A binder for general odorant-binding protein 72-like, from Sitophilus, faced a mixed chemical problem. The largely helical site placed greasy side chains among charged and polar ones, so a partner had to cover the former without burying the latter unpaired.

Target sequence: MSQFTKYFVFLLCASSTLAMFDESTLSDDMKKMFKILHDICVNQSGASEALINKLKIAEFPEGDKNIKCYVKCLLVQTGAMDLQGNVDVEAAMDAIPDALKDGIRVGAQHCVAKFDHVTDHCQKAYLLVQCLYEVDAEAYMMV

Starting minibinder, 89 residues: DDVMDRIRRAAKRAAQKMSGPDGIFFMILLNLIKRYRDSEAGRPLYKPLLELMFRMVEEFADEFRDDDDDDDDDDAIDELLRLLRELIA

Backbone model:
């Protein structure tokens, strides 16, 4: 049961399963993609590397708007969230192999419904990532 | 009819064959490429992202040809490489 969750990547934006894997299993090309995504979102948000490193170990600092907007940038850049702050769970599932979708869908639908009322897009993204970590910590990954 | 939509469909077909998170990373990269194709500020990243995707597809093409017994998904991979090559040129 937990083995299926180890292969899930929540919201596609997180590329999260590899933060829990040995980085030596990543191809050089996947590492390059992650660095590009990281650099784009640091530049757009102004988030500090120290706080991003906390996210990588699933610590969620409070009181910093830039780190929340870094998370929003990740969701937007990967296509999990649109510019209006909407998350379409079924569209986000499009890239996930069919055998794995049911395990991810329920948790994602729960978290999206829970925070649908939140209007600040950076805050919404930050709450969603925490919710998804709580639902499936094994699938969590941050860049 | 859009070339990116053709690439997306071929990439989704290939990603369904991939184990673990590789298919998901592949589709994230495609979304970045599409975003920077349509963005004036992101235009300089467009070709480097395409070249990165091309290299990732080549790496996975070797794995698919070795692992599959009689799957015709090699045609989808070959189409994807051809389309990416045309966009890079």
């Amino acid at each position: 049961m937990s083995q299926f969750t180890k292969y899930f990547v929540f919201l596609l934006c997180a590329s999260s399963t590899l933060a829990m894997f040995d980085e030596s299993t990543l191809s050089d090309d996947m590492k390059k993609m992650f660095k590009i995504l990281h650099d784009i979102c640091v530049n757009q948000s102004g988030a500090s590397e120290a706080l991003i490193n906390k996210l990588k170990i699933a610590e969620f600092p409070e009181g910093d708007k830039n780190i929340k907007c870094y998370v929003k940038c990740l969701l937007v850049q990967t296509g999990a969230m649109d510019l209006q702050g909407n998350v379409d769970v079924e569209a986000a599932m499009d890239a996930i192999p069919d055998a794995l979708k049911d395990g991810i869908r329920v948790g994602a639908q729960h978290c999206v419904a829970k925070f649908d009322h939140v209007t600040d897009h950076c805050q919404k993204a930050y709450l969603l990532v925490q919710c998804l970590y709580e639902v499936d910590a094994e699938a969590y990954m941050m860049v | 009819d859009d070339v990116m939509d053709r690439i997306r469909r071929a990439a989704k077909r290939a990603a369904q064959k991939m184990s673990g998170p590789d298919g998901i990373f592949f589709m994230i990269l495609l979304n970045l490429i599409k975003r920077y194709r349509d963005s004036e500020a992101g235009r300089p990243l467009y070709k480097p992202l395409l070249e990165l995707m091309f290299r990732m597809v080549e790496e996975f093409a070797d794995e698919f040809r070795d692992d599959d017994d009689d799957d015709d998904d090699d045609d989808a991979i070959d189409e994807l490489l051809r389309l990416l090559r045309e966009l890079i040129a």

All structures and outcomes here came from computation, not from an assay. Each mutant was built on, and compared with, the best design so far, called the incumbent. Swaps always refer to the binder. The first incumbent was the starting design, which the prediction could not place reliably on the target.

## Mutant 1

I24M+L52H was predicted to diminish binding. It put a flexible side chain in place of a branched one on helix 2, and a polar ring in place of leucine on helix 3. Neither design had a trustworthy pose, so contacts offered no explanation.

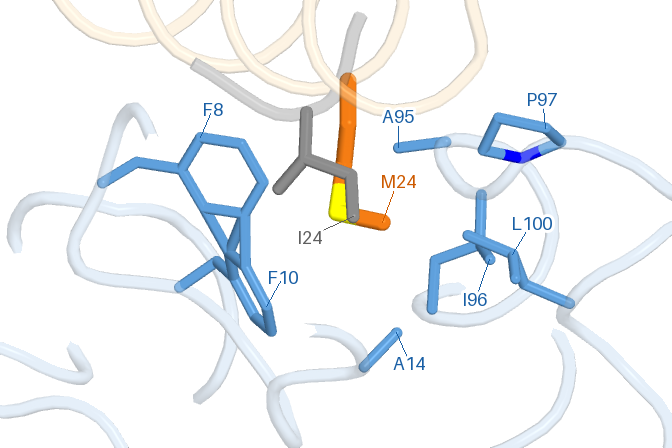
I24M near target A95, I96, P97 and L100, with the old side chain gray, the new one orange and target residues blue. Throughout, dashed lines are the polar contacts of just the one model drawn; the description keeps to bonds found in a majority of the models.

## Mutant 2

D22A+L32Y was also expected to diminish binding. Helix 2 lost a negative charge and gained a bulky phenol, while the binder's placement stayed uncertain.

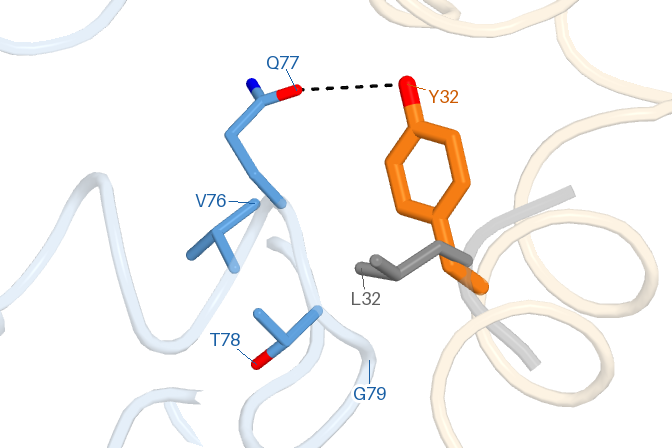
L32Y near target V76, Q77 and T78, with the old binder laid onto the new pose.

## Mutant 3

E59Q+F60M left predicted binding essentially unchanged, and the incumbent stayed. Neutralizing an acid and removing an aromatic ring on helix 3 did not settle the pose.

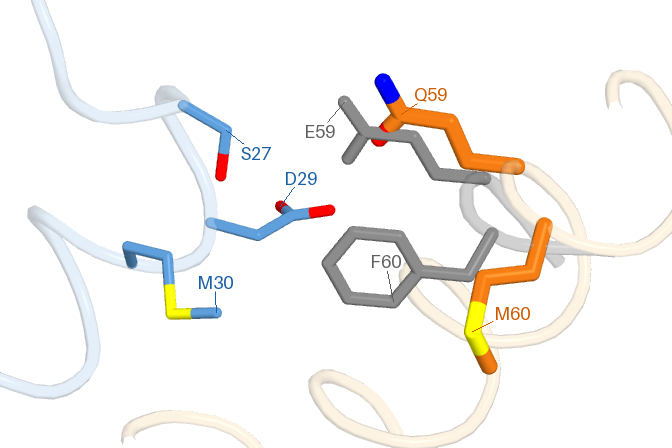
E59Q+F60M near target S27, D29 and M30.

## Mutant 4

K12R+Q16Y, on helix 1, diminished computed binding. The positive charge survived and an amide became an aromatic ring, but no dependable contacts accounted for the loss.

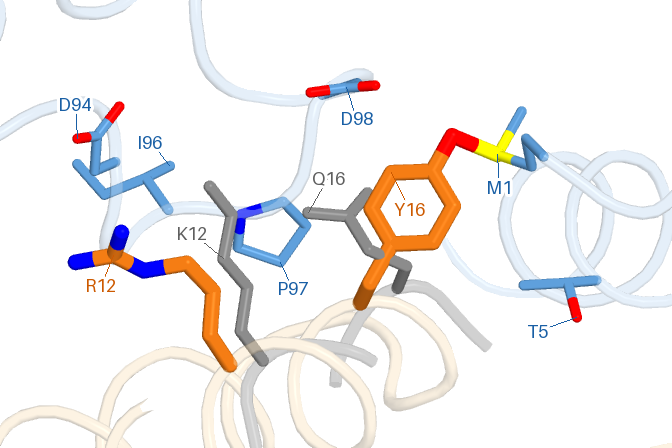
K12R+Q16Y near target D94, I96, P97 and D98.

## Mutant 5

For I28V+R35Q, the prediction was diminished binding. Both swaps shortened helix 2 side chains, and the second removed a charge. The interface remained undefined.

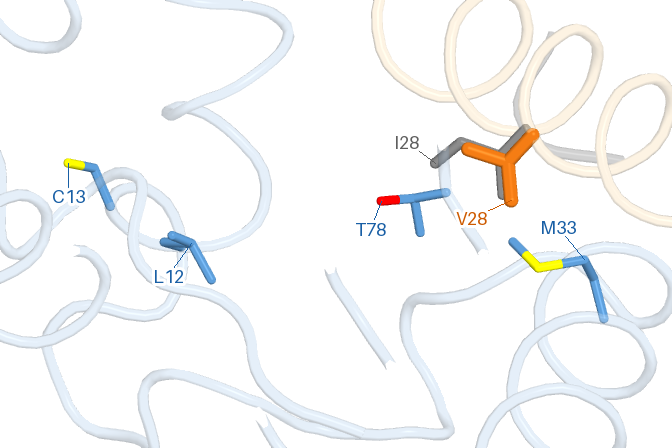
I28V near target L12, C13, M33 and T78.

## Mutant 6

F25V+I28L was predicted to diminish binding. Helix 2 stayed hydrophobic but gave up a ring. Lost nonpolar surface was a possible cause, which the uncertain pose could not confirm.

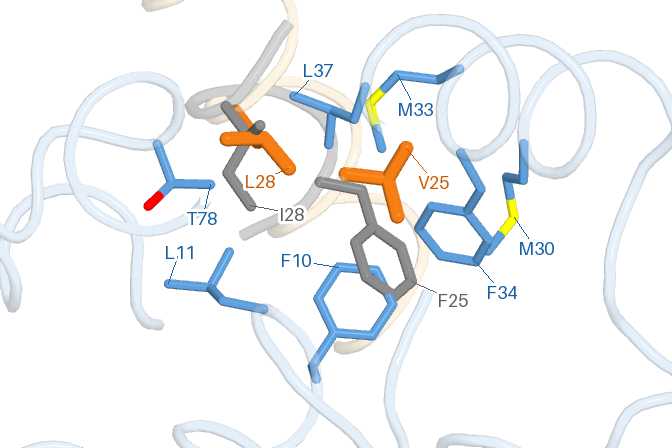
F25V+I28L near target M30, M33, F34 and T78.

## Mutant 7

F25W+L29I likewise diminished modelled binding. Here the helix 2 ring grew, and a nearby side chain became branched closer to the backbone, again without a settled pose.

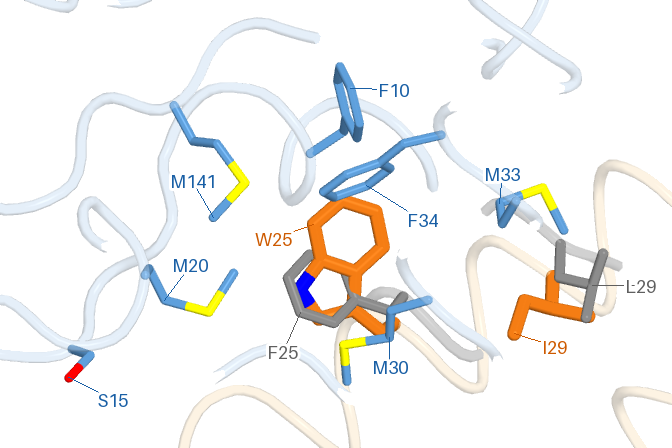
F25W+L29I near target M30, M33 and F34.

## Mutant 8

D22N+L29I+L45V+F60Y made no appreciable difference to predicted binding and was not kept. These fairly conservative swaps on helices 2 and 3 left the placement unresolved.

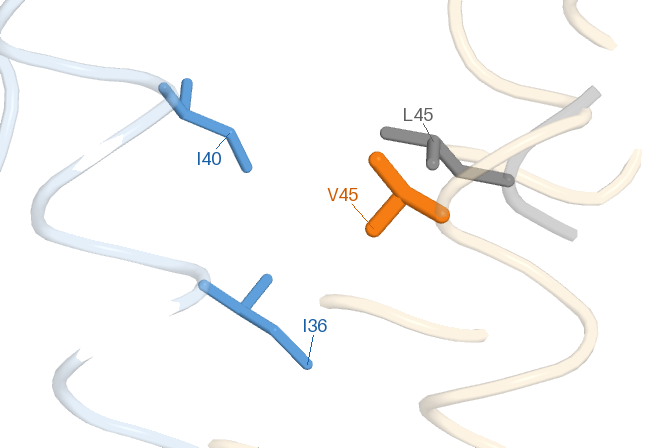
L45V near target I36 and I40.

## Mutant 9

F25I+L32I was expected to diminish binding. Isoleucine suits helices somewhat less well than leucine and lacks phenylalanine's flat face, but no reliable contacts tied either property to the result.

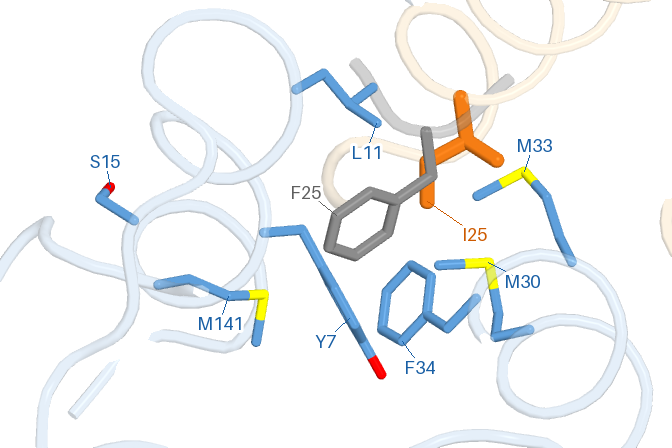
F25I near target M30, M33 and F34.

## Mutant 10

With L45M+F60Y, computed binding diminished. Helix 3 gained a longer, flexible side chain and a hydroxyl. F60Y had also appeared in the neutral mutant 8, so it could not simply be blamed, and the pose gave no guidance.

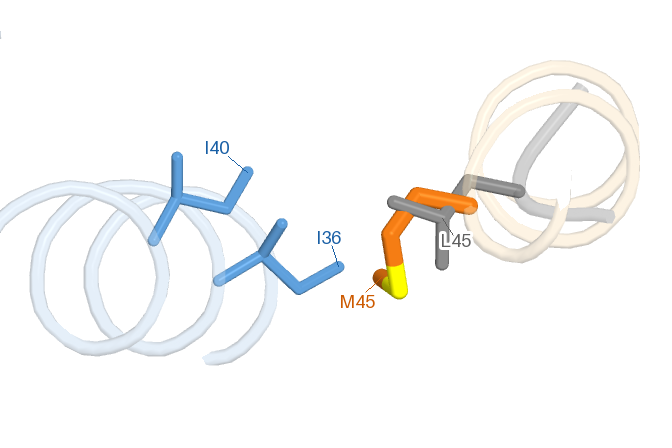
L45M near target I36 and I40.

## Mutant 11

L52A+E59D was predicted to diminish binding. It trimmed a leucine to a methyl group and shortened an acid, both on helix 3. Where the binder sat remained in doubt.

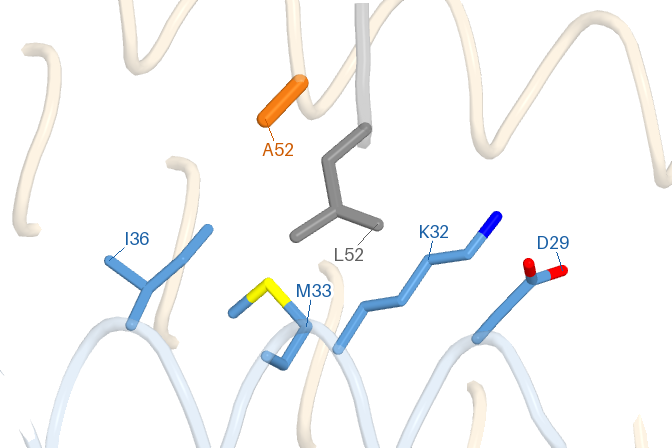
L52A near target D29, K32, M33 and I36.

## Mutant 12

I28L+L29F diminished predicted binding. Reshaping and enlarging adjacent hydrophobic residues on helix 2 produced no interpretable interface, and the starting design remained the incumbent.

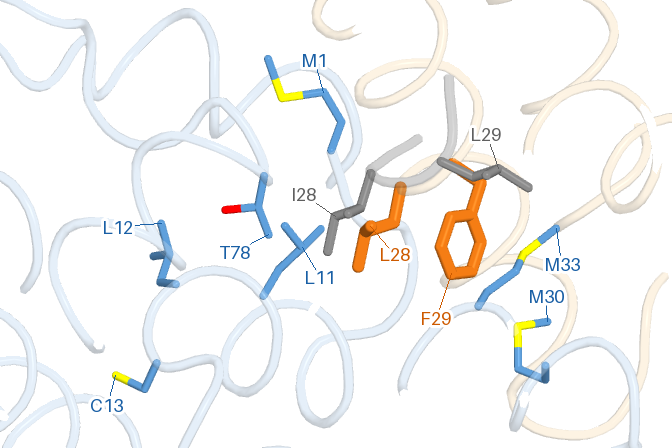
I28L+L29F near target M30, M33 and T78.

## Mutant 13

R8F+Y36Q was predicted to boost binding greatly and became the incumbent. A credible pose emerged, in which Q36 on helix 2 hydrogen-bonded to target Q77. Glutamine amides both donate and accept hydrogen bonds, making them natural partners. F8 on helix 1 made no persistent target contact, although replacing a charge with a ring might have acted indirectly. The gain belonged to the pair.

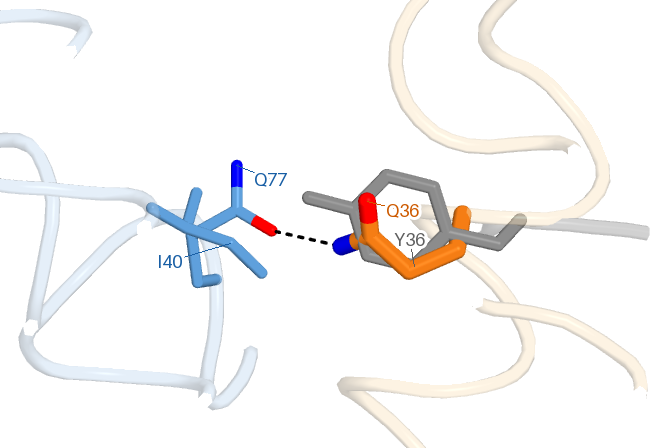
Y36Q near target I40 and Q77.

## Mutant 14

F8L+M56L diminished modelled binding. Neither residue at position 8 held steadily to the target. On helix 3, M56 had lain against target D29 and M30, whereas L56 reached only D29. Methionine's longer, unbranched chain may have suited that gap better, though a contribution from F8L could not be excluded.

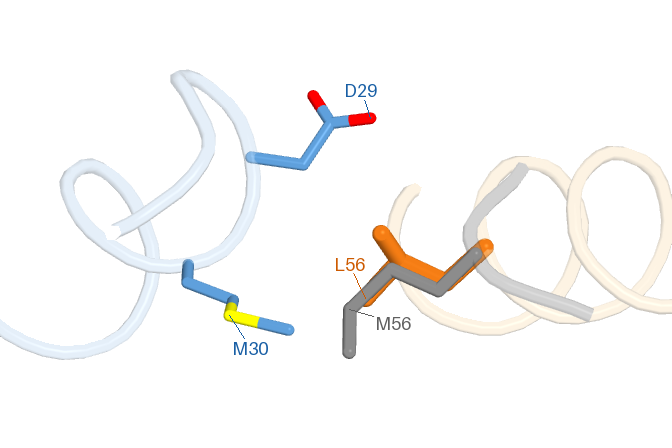
M56L near target D29 and M30.

## Mutant 15

F25V+R35E+L49Y+F60K was predicted to diminish binding severely. The pose became unreliable again. In the incumbent, F25 had nestled against target L26, M30 and F34, a greasy patch well suited to a ring. R35 had touched target Q77 and hydrogen-bonded to the backbone of V76, a donor role that glutamate cannot ordinarily fill. On helix 3, L49 had met target I36, while F60 had no lasting target contact. Several supports were altered at once, so no single cause could be assigned.

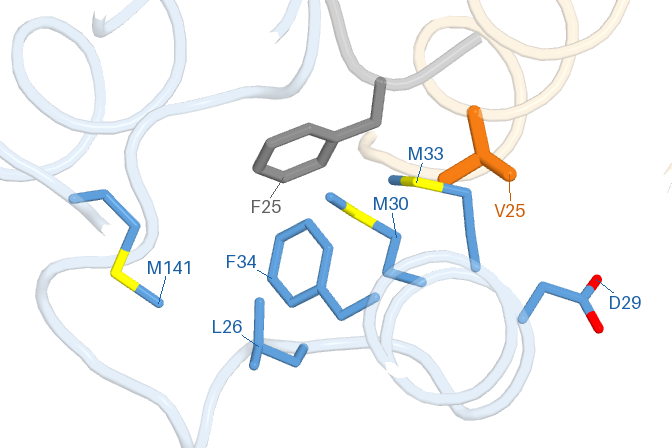
F25V near target L26, M30, M33 and F34.

## Mutant 16

G20P+I24L+N31Q+R65E boosted predicted binding, and all four swaps were carried forward. At the start of helix 2, G20 had only grazed target T5 and P97, whereas P20 rested on A99 and L100. Proline adds nonpolar surface and backbone rigidity, and is often tolerated in a helix's first turn. I24 had contacted target I96 and P97, while L24 met L11, P97 and L100.

N31 had touched target T78 and G79 and hydrogen-bonded to the T78 backbone. Q31 kept only the packing against T78. Loop position 65 had no stable target contact in either form. Better hydrophobic coverage around target L100 plausibly outweighed the lost hydrogen bond, but the swaps were not separated.

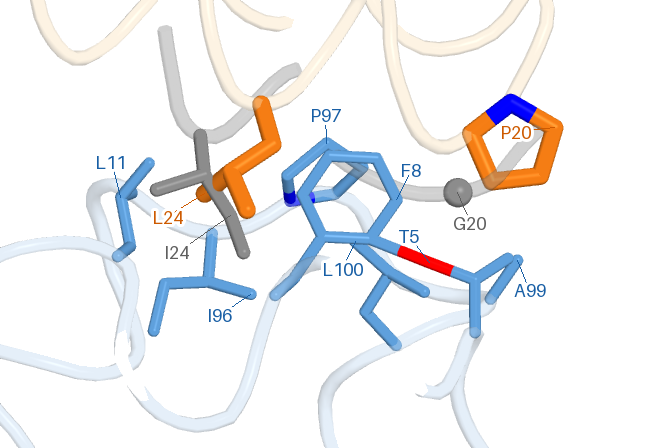
G20P+I24L near target L11, P97, A99 and L100.

## Mutant 17

K12E+F25L was expected to diminish binding sharply. K12 had formed a salt bridge with target D94, but E12, now sharing that residue's charge, made no steady contact. L25 still touched target M30 and F34 but lost L26. Elsewhere, binder R35 gained a hydrogen bond to the target V76 backbone and R55 came against target D29, without rescuing the design. Charge reversal and reduced packing were both plausible causes.

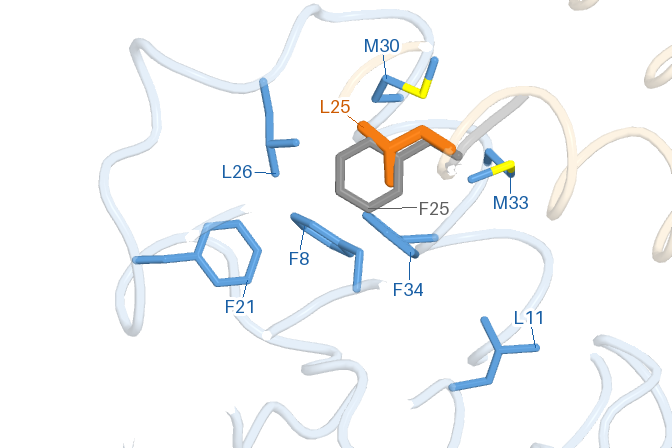
F25L near target L26, M30, M33 and F34.

## Mutant 18

For P21D+R35Y+L52F+E59D, the prediction was greatly diminished binding. No dependable pose survived. R35 had lain along target V76 and Q77, and L52 against D29 and M33, so rigid rings may have fitted poorly in their places. P21 had lacked a consistent target contact. E59 had sat near the like charge of target D29, and aspartate kept that charge. Blame could not be divided among the four.

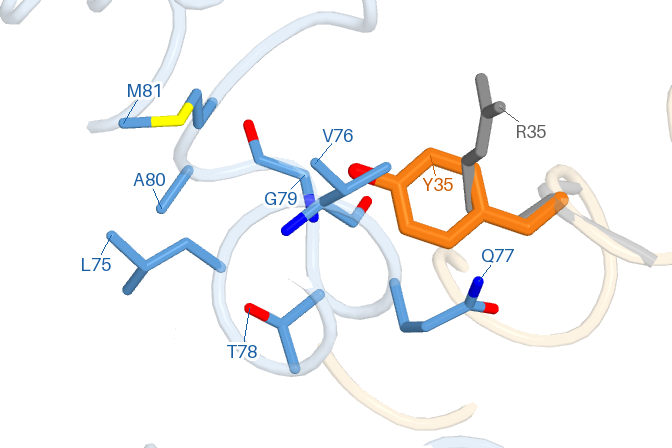
R35Y near target V76, Q77 and T78, with the mutant laid onto the earlier design's pose.

## Mutant 19

P21R+A61Q was predicted to boost binding and replaced the incumbent. Where P21 had made no lasting contact, R21 lay against target T25 and hydrogen-bonded to both its side chain and its backbone. Arginine's reach and multiple donors suited this polar spot. Position 61 on helix 3 had no steady target contact before or after, making P21R the likelier contributor, though it was not tried alone.

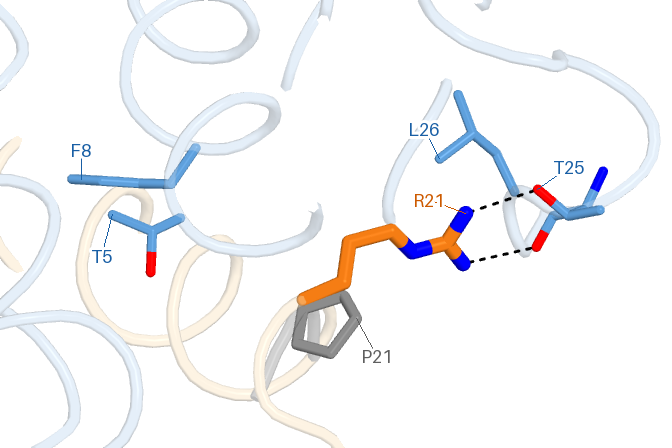
P21R near target T25 and L26.

## What the predictions favored

Mutant 19 was the best design overall, with a confidently modelled interface and predicted binding far above that of the start. It carried R8F+G20P+P21R+I24L+N31Q+Y36Q+A61Q+R65E.

Final sequence: DDVMDRIFRAAKRAAQKMSPRDGLFFMILLQLIKRQRDSEAGRPLYKPLLELMFRMVEEFQDEFEDDDDDDDDDDAIDELLRLLRELIA

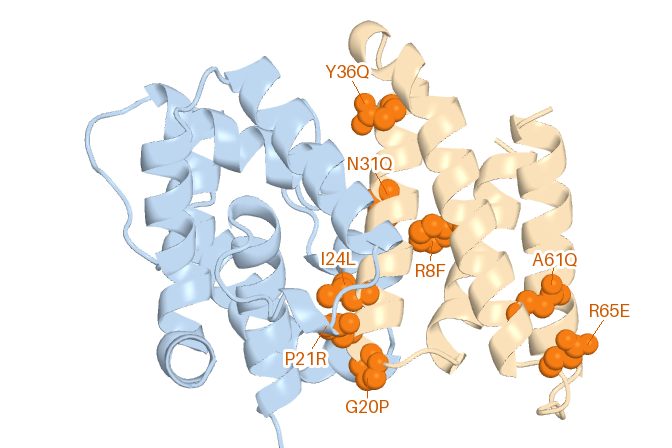
The final complex, with the target pale blue, the binder pale orange and side chains that differ from the start as orange spheres.

The predictions favored a hydrophobic center supplied largely by binder helix 2. F25 covered target L26, M30 and F34, I28 and L29 met target M33, and L32 met target L37. P20 and L24 extended this surface to target L100. On helix 3, flexible or aliphatic side chains served: L45, L49, L52 and M56 contacted target I40, I36, M33 and M30, respectively. On helix 1, F8 now rested on target D94 and A95.

Around this center, the models favored long polar side chains: R21 for target T25, Q36 for target Q77, and R35 lying along target V76, Q77 and L83. The positive charges of K12 and R55 formed salt bridges with target D94 and D29, respectively. Like-charge pairs persisted between binder E59 and target D29, and between binder R55 and target K32.

Because swaps always came in groups, the warnings were inferences. Every mutant that replaced F25, R35 or L52 was predicted to diminish binding, as were those carrying K12E or M56L. The predictions thus argued against resizing the central phenylalanine, disturbing the leucine and methionine that faced target M33 and M30, giving up the arginine beside target Q77, or setting an acid opposite target D94.